Biochemist: Which surface does this nanobody cover on its target, the non-heme iron oxygenase ferredoxin subunit from Anaerolineae?

The target sequence: MAKQFVTFCNVDEIAPGQREVFDLDRLSVLVLNVEGQFFAVENMCSHEEYELAEGEVMGCCTLECPKHGATFDMRSGEALTAPAYQPIQVFRTRVVDGELQVELDI

The starting nanobody, numbered sequentially rather than by an antibody scheme: QVQLQESGGGLVQAGGSLRLSCKASGIILSDYTVTWYRQAPGKERELVALITIRGLKPTVDSVKGRFTISRDNVQNTVYLEMNNLKPEDTAVYYCNAYNRYTGEDYWGQGTQVTVSS

This is the structural model for those sequences.
Amino acid sequence: MAKQFVTFCNVDEIAPGQREVFDLDRLSVLVLNVEGQFFAVENMCSHEEYELAEGEVMGCCTLECPKHGATFDMRSGEALTAPAYQPIQVFRTRVVDGELQVELDI
Amino acid sequence: QVQLQESGGGLVQAGGSLRLSCKASGIILSDYTVTWYRQAPGKERELVALITIRGLKPTVDSVKGRFTISRDNVQNTVYLEMNNLKPEDTAVYYCNAYNRYTGEDYWGQGTQVTVSS
């Protein structure tokens, strides 16, 4: 497997405050637009097998797991609060010609 | 019994076009993420394009602008339209149907695409 950028969508398809889930074979990627900044994270809480897709964004960059309230830094993947102690995977994003690209190890 | 059947491969000259089909029986493809992969001899299998359940169509840079994925729900078939083919596109192309909610993961047997210079 090698890392490569994948064109996910046009940036206008995910407006500020919106998010989308992209289901790839065995990998679910949550993409969030937070006030014009894109984040891409693994759509699975590291504490329990529960999706992050409906999790609350707090401040600029913190995502809360909806099941037990574990929080993660969307920039680094770091677990910030109990009950999670393991990071989640984050993916590099870039915008090229109005298209959102996400770097995946696929 | 679930089956995915790829078809439409063959030999084509560089610059030519092919349309691959992935026809399903036993499942409804619009309930799955459908992904085209390819594997050349001696190389790892690589993702080419996919269509999500919600119809988003992520595509890798190497085929962007040349390959188009589409779904025909009446025919229960997903297509990969391949234009401006290059020798480096030579590979076996596989169709995969995956549903992360159920864990269902189905593969076709592959169809050979050979692009001659």

Structural biologist: Mainly the target's strand around Phe22, the charged loop after it, and a second strand around Thr7. The structures and binding effects here all come from computation, not experiment.

Biochemist: Each round alters the binder's best design so far, the reference. Does leucine 56 to glycine do anything to binding?

Structural biologist: Yes, it is predicted to weaken it. This CDR2 leucine rests against the target's Phe22. Glycine has no side chain to offer, which may be why no reliable pose emerges.

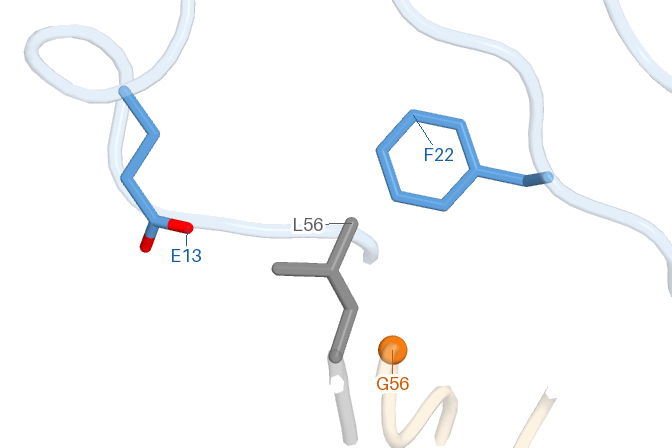
Leucine 56 to glycine near the target's Glu13 and Phe22, with the old side chain gray, the new orange and target residues blue. In every panel, a dashed line is a polar contact in that particular model; some don't hold up in repeat predictions, and the text doesn't count them.

Biochemist: How does the arginine 100 to lysine variant compare?

Structural biologist: It is predicted to bind much as the reference does, so arginine stays. In CDR3, lysine keeps the salt bridges to the target's Asp23 and Glu51 and the hydrogen bond to Ser28, losing only packing against Ser28. Either positive side chain seems to serve.

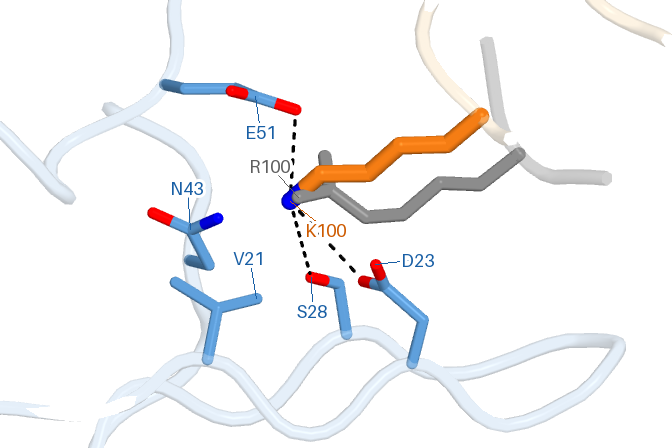
Arginine 100 to lysine, with the target's Asp23, Ser28 and Glu51.

Biochemist: With proline 58 to leucine and aspartate 105 to glutamate, does binding go down?

Structural biologist: No, predicted binding goes up, and this becomes the reference. In CDR2, proline touches the target's Phe8 and Phe22, while leucine lies against Val6 and Phe8. In CDR3, glutamate shows no stable replacement here for aspartate's salt bridge to the target's Arg26. Better hydrophobic packing is plausible, but neither substitution is isolated.

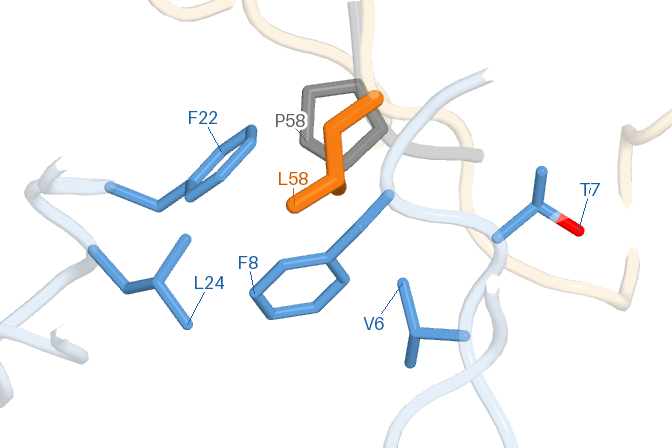
Proline 58 to leucine, with the target's Val6, Phe8 and Phe22.

Biochemist: What happens with threonine 33 to alanine plus leucine 50 to glutamate?

Structural biologist: Predicted binding deteriorates sharply, with no dependable pose. Thr33 in CDR1 grazes the target's Asp23, and Leu50 in CDR2 grazes Phe22, Asp23 and Leu24. A negative charge beside that greasy, acidic stretch could be costly, though alanine may share the blame.

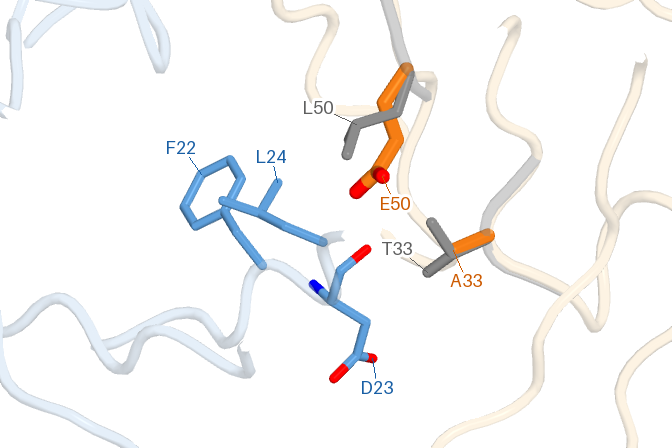
Leucine 50 to glutamate and threonine 33 to alanine, laid onto the earlier pose by the target's Phe22, Asp23 and Leu24.

Biochemist: Does the leucine 56 to glutamine variant hold on as well as before?

Structural biologist: Yes, even better by prediction, and it is the new reference. Leucine packs against the target's Cys9, Glu13, Ile14, Glu20 and Phe22. The pose shifts, and glutamine keeps Phe22 while hydrogen bonding to Glu20 and the Val21 backbone. Its amide apparently suits this partly polar site. The binder's Thr33 and Tyr37 also regain hydrogen bonds.

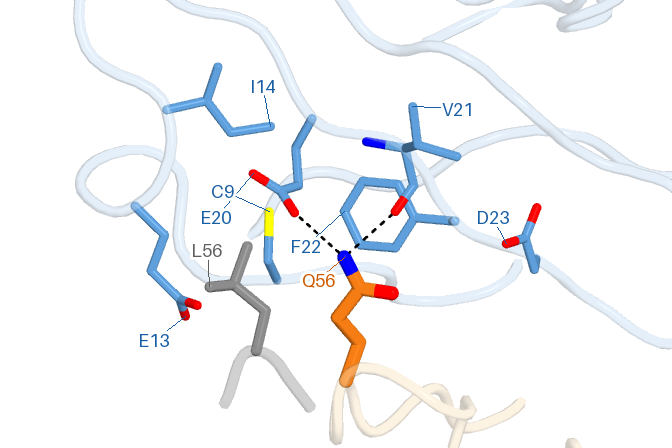
Leucine 56 to glutamine, with the target's Glu20, Val21 and Phe22.

Biochemist: Do tyrosine 98 to glutamate and tyrosine 101 to phenylalanine affect binding?

Structural biologist: Yes, they greatly weaken it in the model. Both are in CDR3. Tyr98 lies against the target's Asp25 and Arg26, whereas glutamate brings a like charge close to Asp25. Phenylalanine lacks the hydroxyl that bonds Tyr101 to the target's Glu51. Either could hurt.

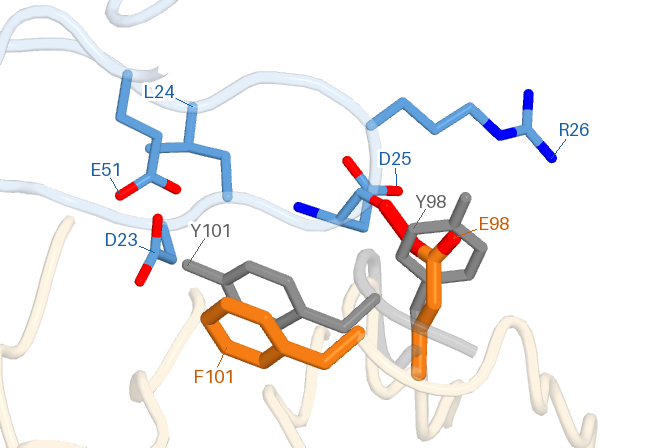
Tyrosine 98 to glutamate and tyrosine 101 to phenylalanine, with the target's Asp25, Arg26 and Glu51.

Biochemist: Describe how the threonine 52 to asparagine variant binds.

Structural biologist: Far more weakly than the reference, the prediction says. This CDR2 threonine only brushes the target's Asp23. Asparagine hydrogen bonds to that residue's backbone, but the binder's Thr33 loses its own bond there. The two may compete, although that hardly explains so large a drop.

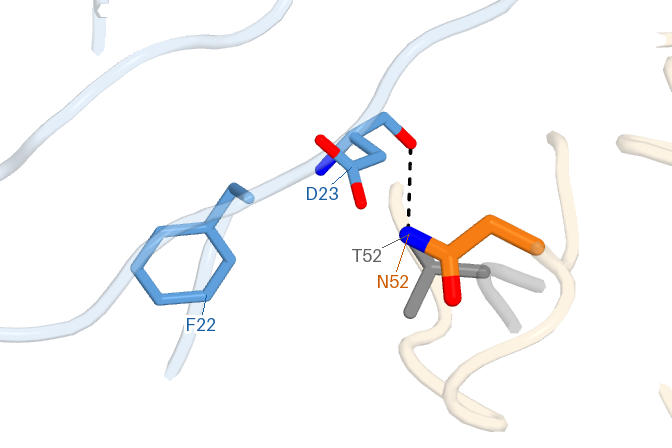
Threonine 52 to asparagine, with the target's Phe22 and Asp23.

Biochemist: After threonine 59 to serine, does binding fall?

Structural biologist: No, computed binding stays level, and threonine remains. Both versions of this CDR2 residue pair backbone to backbone with the target's Thr7, so the methyl group is probably dispensable.

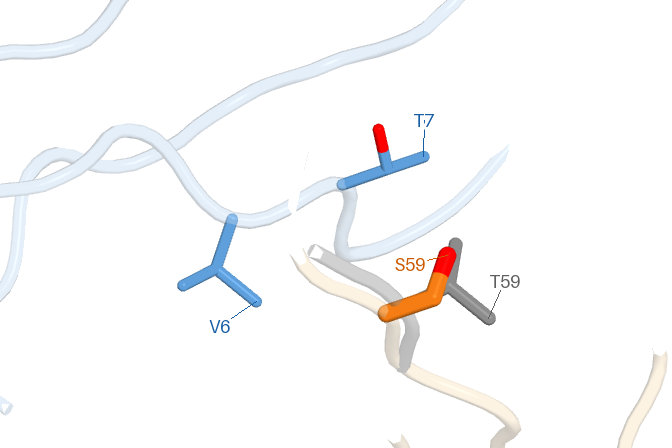
Threonine 59 to serine, with the target's Val6 and Thr7.

Biochemist: What happens when the binder carries both threonine 33 to valine and threonine 59 to serine?

Structural biologist: Predicted binding stays about level, leaving the reference unchanged. Serine keeps the pairing with the target's Thr7. Valine gives up the hydrogen bond to the target's Asp23 backbone, but extends its packing from Leu24 to Asp25.

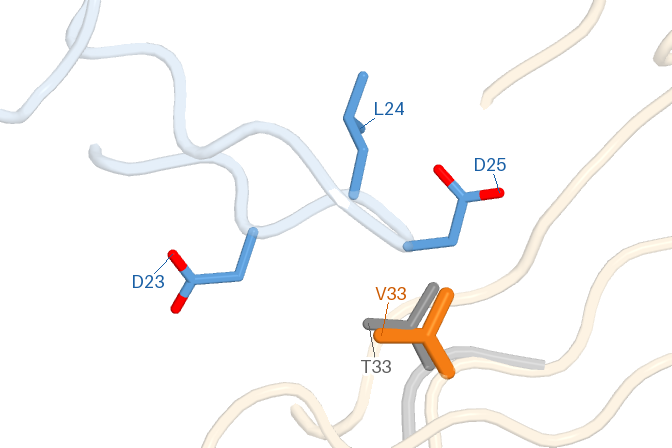
Threonine 33 to valine, with the target's Asp23, Leu24 and Asp25.

Biochemist: With threonine 33 to valine alone, does it still hold on?

Structural biologist: Yes, about as well in the model, so it is not adopted. Valine makes the same trade, while the binder's Arg54, Asp61 and Lys64 gain polar contacts and its Leu58 and Arg100 lose some packing. These changes may cancel.

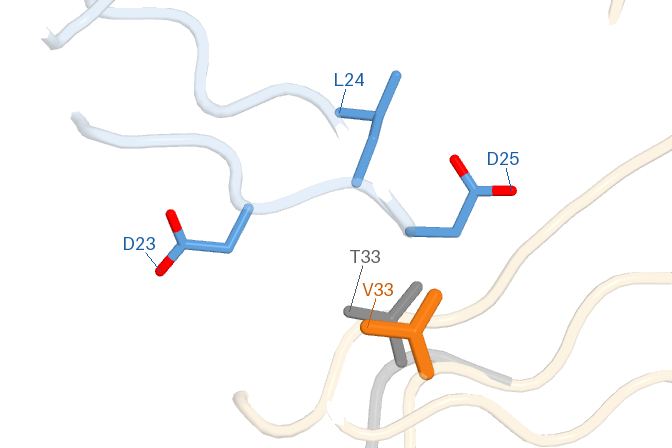
Threonine 33 to valine alone, beside the target's Asp23, Leu24 and Asp25.

Biochemist: Does glutamine 56 to lysine make any difference?

Structural biologist: Yes, it weakens predicted binding severely, and no trustworthy pose is found. Lysine might seem a match for the target's Glu20, but it cannot both donate and accept hydrogen bonds. Glutamine's fit against Glu20, Val21 and Phe22 presumably matters more than opposite charge.

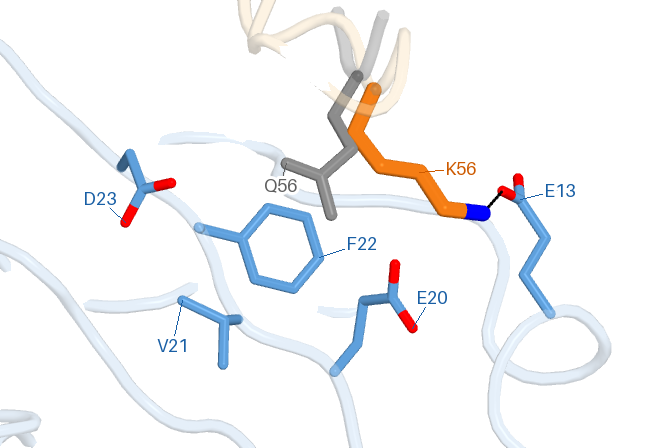
Glutamine 56 to lysine, with the target's Glu20, Val21 and Phe22.

Biochemist: How does threonine 33 to valine with threonine 52 to asparagine compare?

Structural biologist: It is expected to bind about like the reference, which stays. Asn52 bonds to the target's Asp23 backbone, while Val33 packs against Leu24 and Asp25. Valine thus removes asparagine's predicted penalty, perhaps because it has no hydroxyl competing for that backbone.

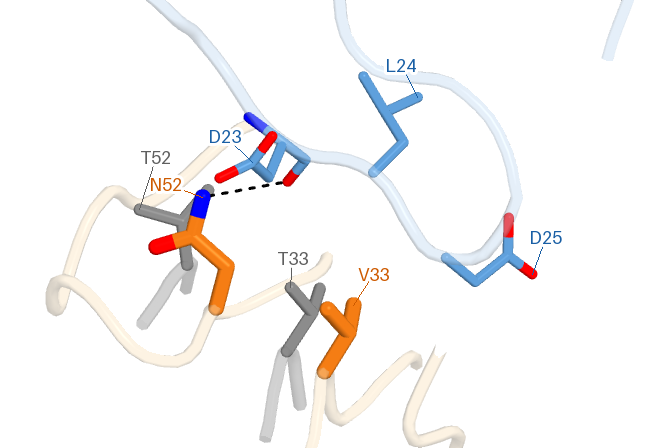
Threonine 33 to valine and threonine 52 to asparagine, with the target's Asp23, Leu24 and Asp25.

Biochemist: Does binding drop after glutamine 56 to alanine?

Structural biologist: Yes, steeply, according to the prediction. Alanine touches the target's Glu20 and Phe22 but makes neither of glutamine's hydrogen bonds. The pose shifts, and the binder's Thr33 and Tyr37 lose their bonds to the target's Asp23 and Asp25, suggesting that glutamine helps position the whole interface.

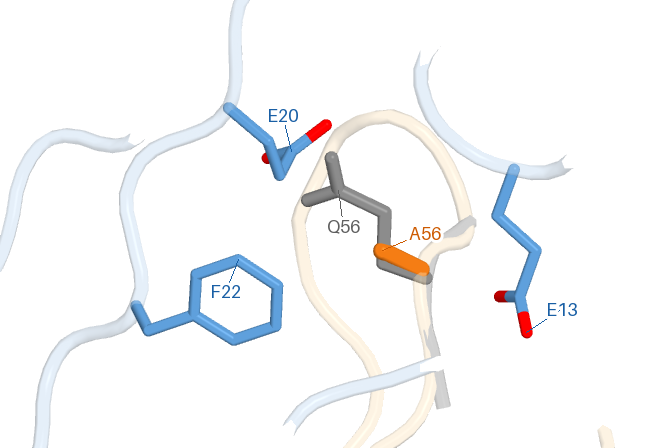
Glutamine 56 to alanine, with the old binder laid onto the new pose by the target's Glu13, Glu20 and Phe22.

Biochemist: What does leucine 58 to lysine do?

Structural biologist: Modelled binding deteriorates badly, leaving no credible pose. In the reference, leucine nestles among the target's Val6, Phe8, Phe22 and Leu24. Burying a charge in that hydrophobic patch is probably too costly.

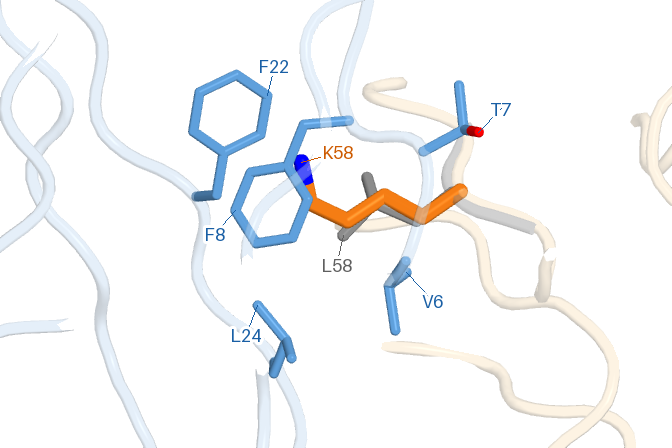
Leucine 58 to lysine, laid onto the earlier pose by the target's Val6, Phe8, Phe22 and Leu24.

Biochemist: With threonine 33 to isoleucine and glutamate 105 to aspartate, does it hold on as well?

Structural biologist: No, it is predicted to hold less well. Isoleucine keeps contact with the target's Leu24 but loses the bond to the Asp23 backbone. Glu105 reaches the target's Arg26 in the current reference, and the shorter aspartate does not keep that salt bridge. Their separate costs are unknown.

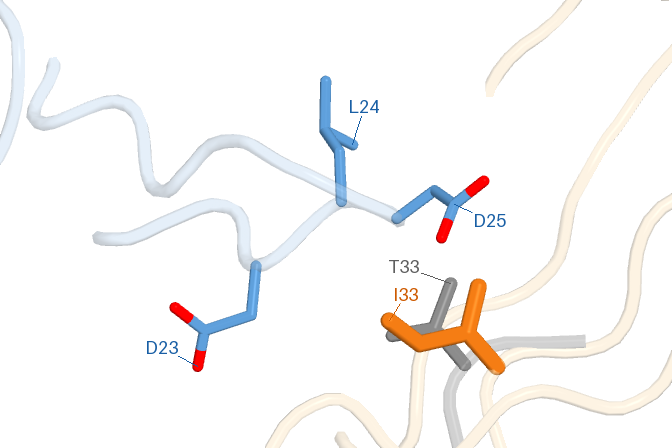
Threonine 33 to isoleucine, with the target's Asp23, Leu24 and Asp25.

Biochemist: Does threonine 33 to asparagine change binding at all?

Structural biologist: Yes, it strengthens predicted binding and becomes the reference. Asparagine keeps the bond to the target's Asp23 backbone and trades packing on Leu24 for a hydrogen bond to Asp25, though the binder's Tyr37 loses its own there. The amide seems well suited to bridging this acidic stretch.

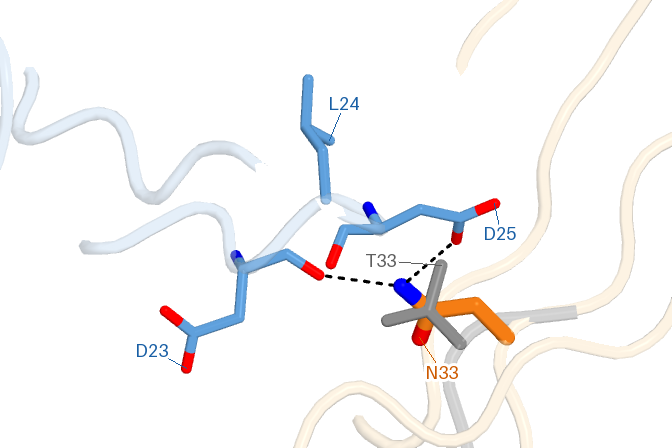
Threonine 33 to asparagine, with the target's Asp23, Leu24 and Asp25.

Biochemist: Describe binding with tyrosine 98 to leucine and arginine 100 to lysine.

Structural biologist: It is predicted to be weaker than the reference. Leucine touches the target's Asp25 but misses Arg26, and the binder's Glu105 loses its salt bridge there. Lysine keeps a bond to the target's Leu24 backbone but loses Asp23. Its earlier neutrality points toward leucine, but that comes from a different background.

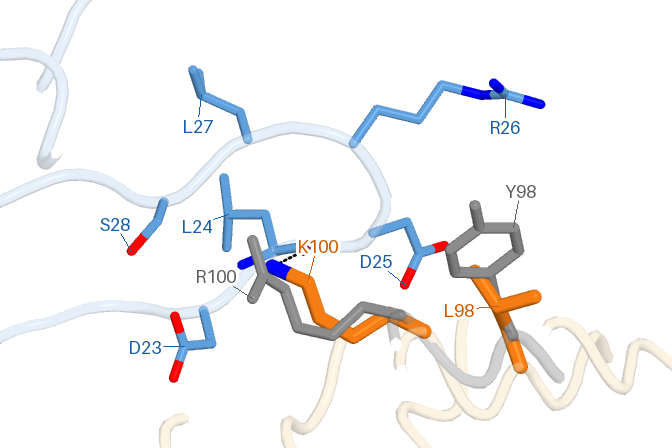
Arginine 100 to lysine and tyrosine 98 to leucine, with the target's Asp23, Leu24, Asp25 and Arg26.

Biochemist: Which design is best overall?

Structural biologist: The one carrying threonine 33 to asparagine, leucine 56 to glutamine, proline 58 to leucine and aspartate 105 to glutamate. It is predicted to bind far better than the start, with a confidently modelled interface.

Its sequence: QVQLQESGGGLVQAGGSLRLSCKASGIILSDYNVTWYRQAPGKERELVALITIRGQKLTVDSVKGRFTISRDNVQNTVYLEMNNLKPEDTAVYYCNAYNRYTGEEYWGQGTQVTVSS

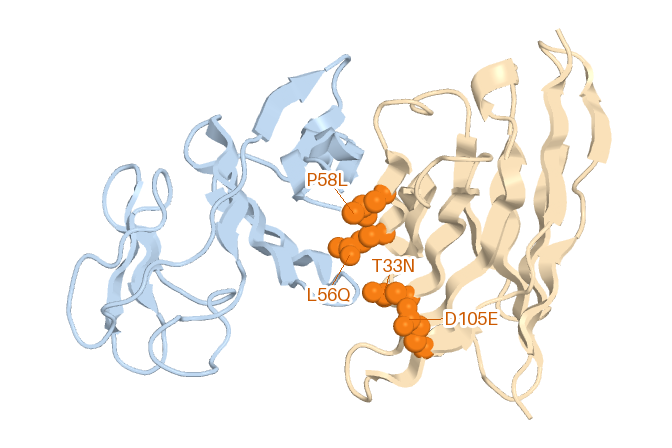
The final complex, target pale blue and binder pale orange, with side chains that differ from the start as orange spheres.

Biochemist: So what does this target want from a binder?

Structural biologist: The predictions favor hydrophobic packing flanked by well-placed polar groups. The binder's Leu58 and Leu50 cover the target's patch around Val6, Phe8 and Leu24. Amides do best at binder position 56, facing Glu20 and Val21, and at 33, facing Asp23 and Asp25. The binder's Arg54, Arg100 and Glu105 complement the target's Glu20, Asp23 and Arg26, with Tyr98 lying across Asp25 and Arg26. Binder position 59 pairs through its backbone and accepts threonine or serine.

In the binder, the predictions argue against lysine at 56 or 58, glycine or alanine at 56, and Asn52 alongside Thr33. Less certainly, since those substitutions come in pairs, they discourage glutamate at 50 or 98 and replacing the CDR3 tyrosines at 98 and 101.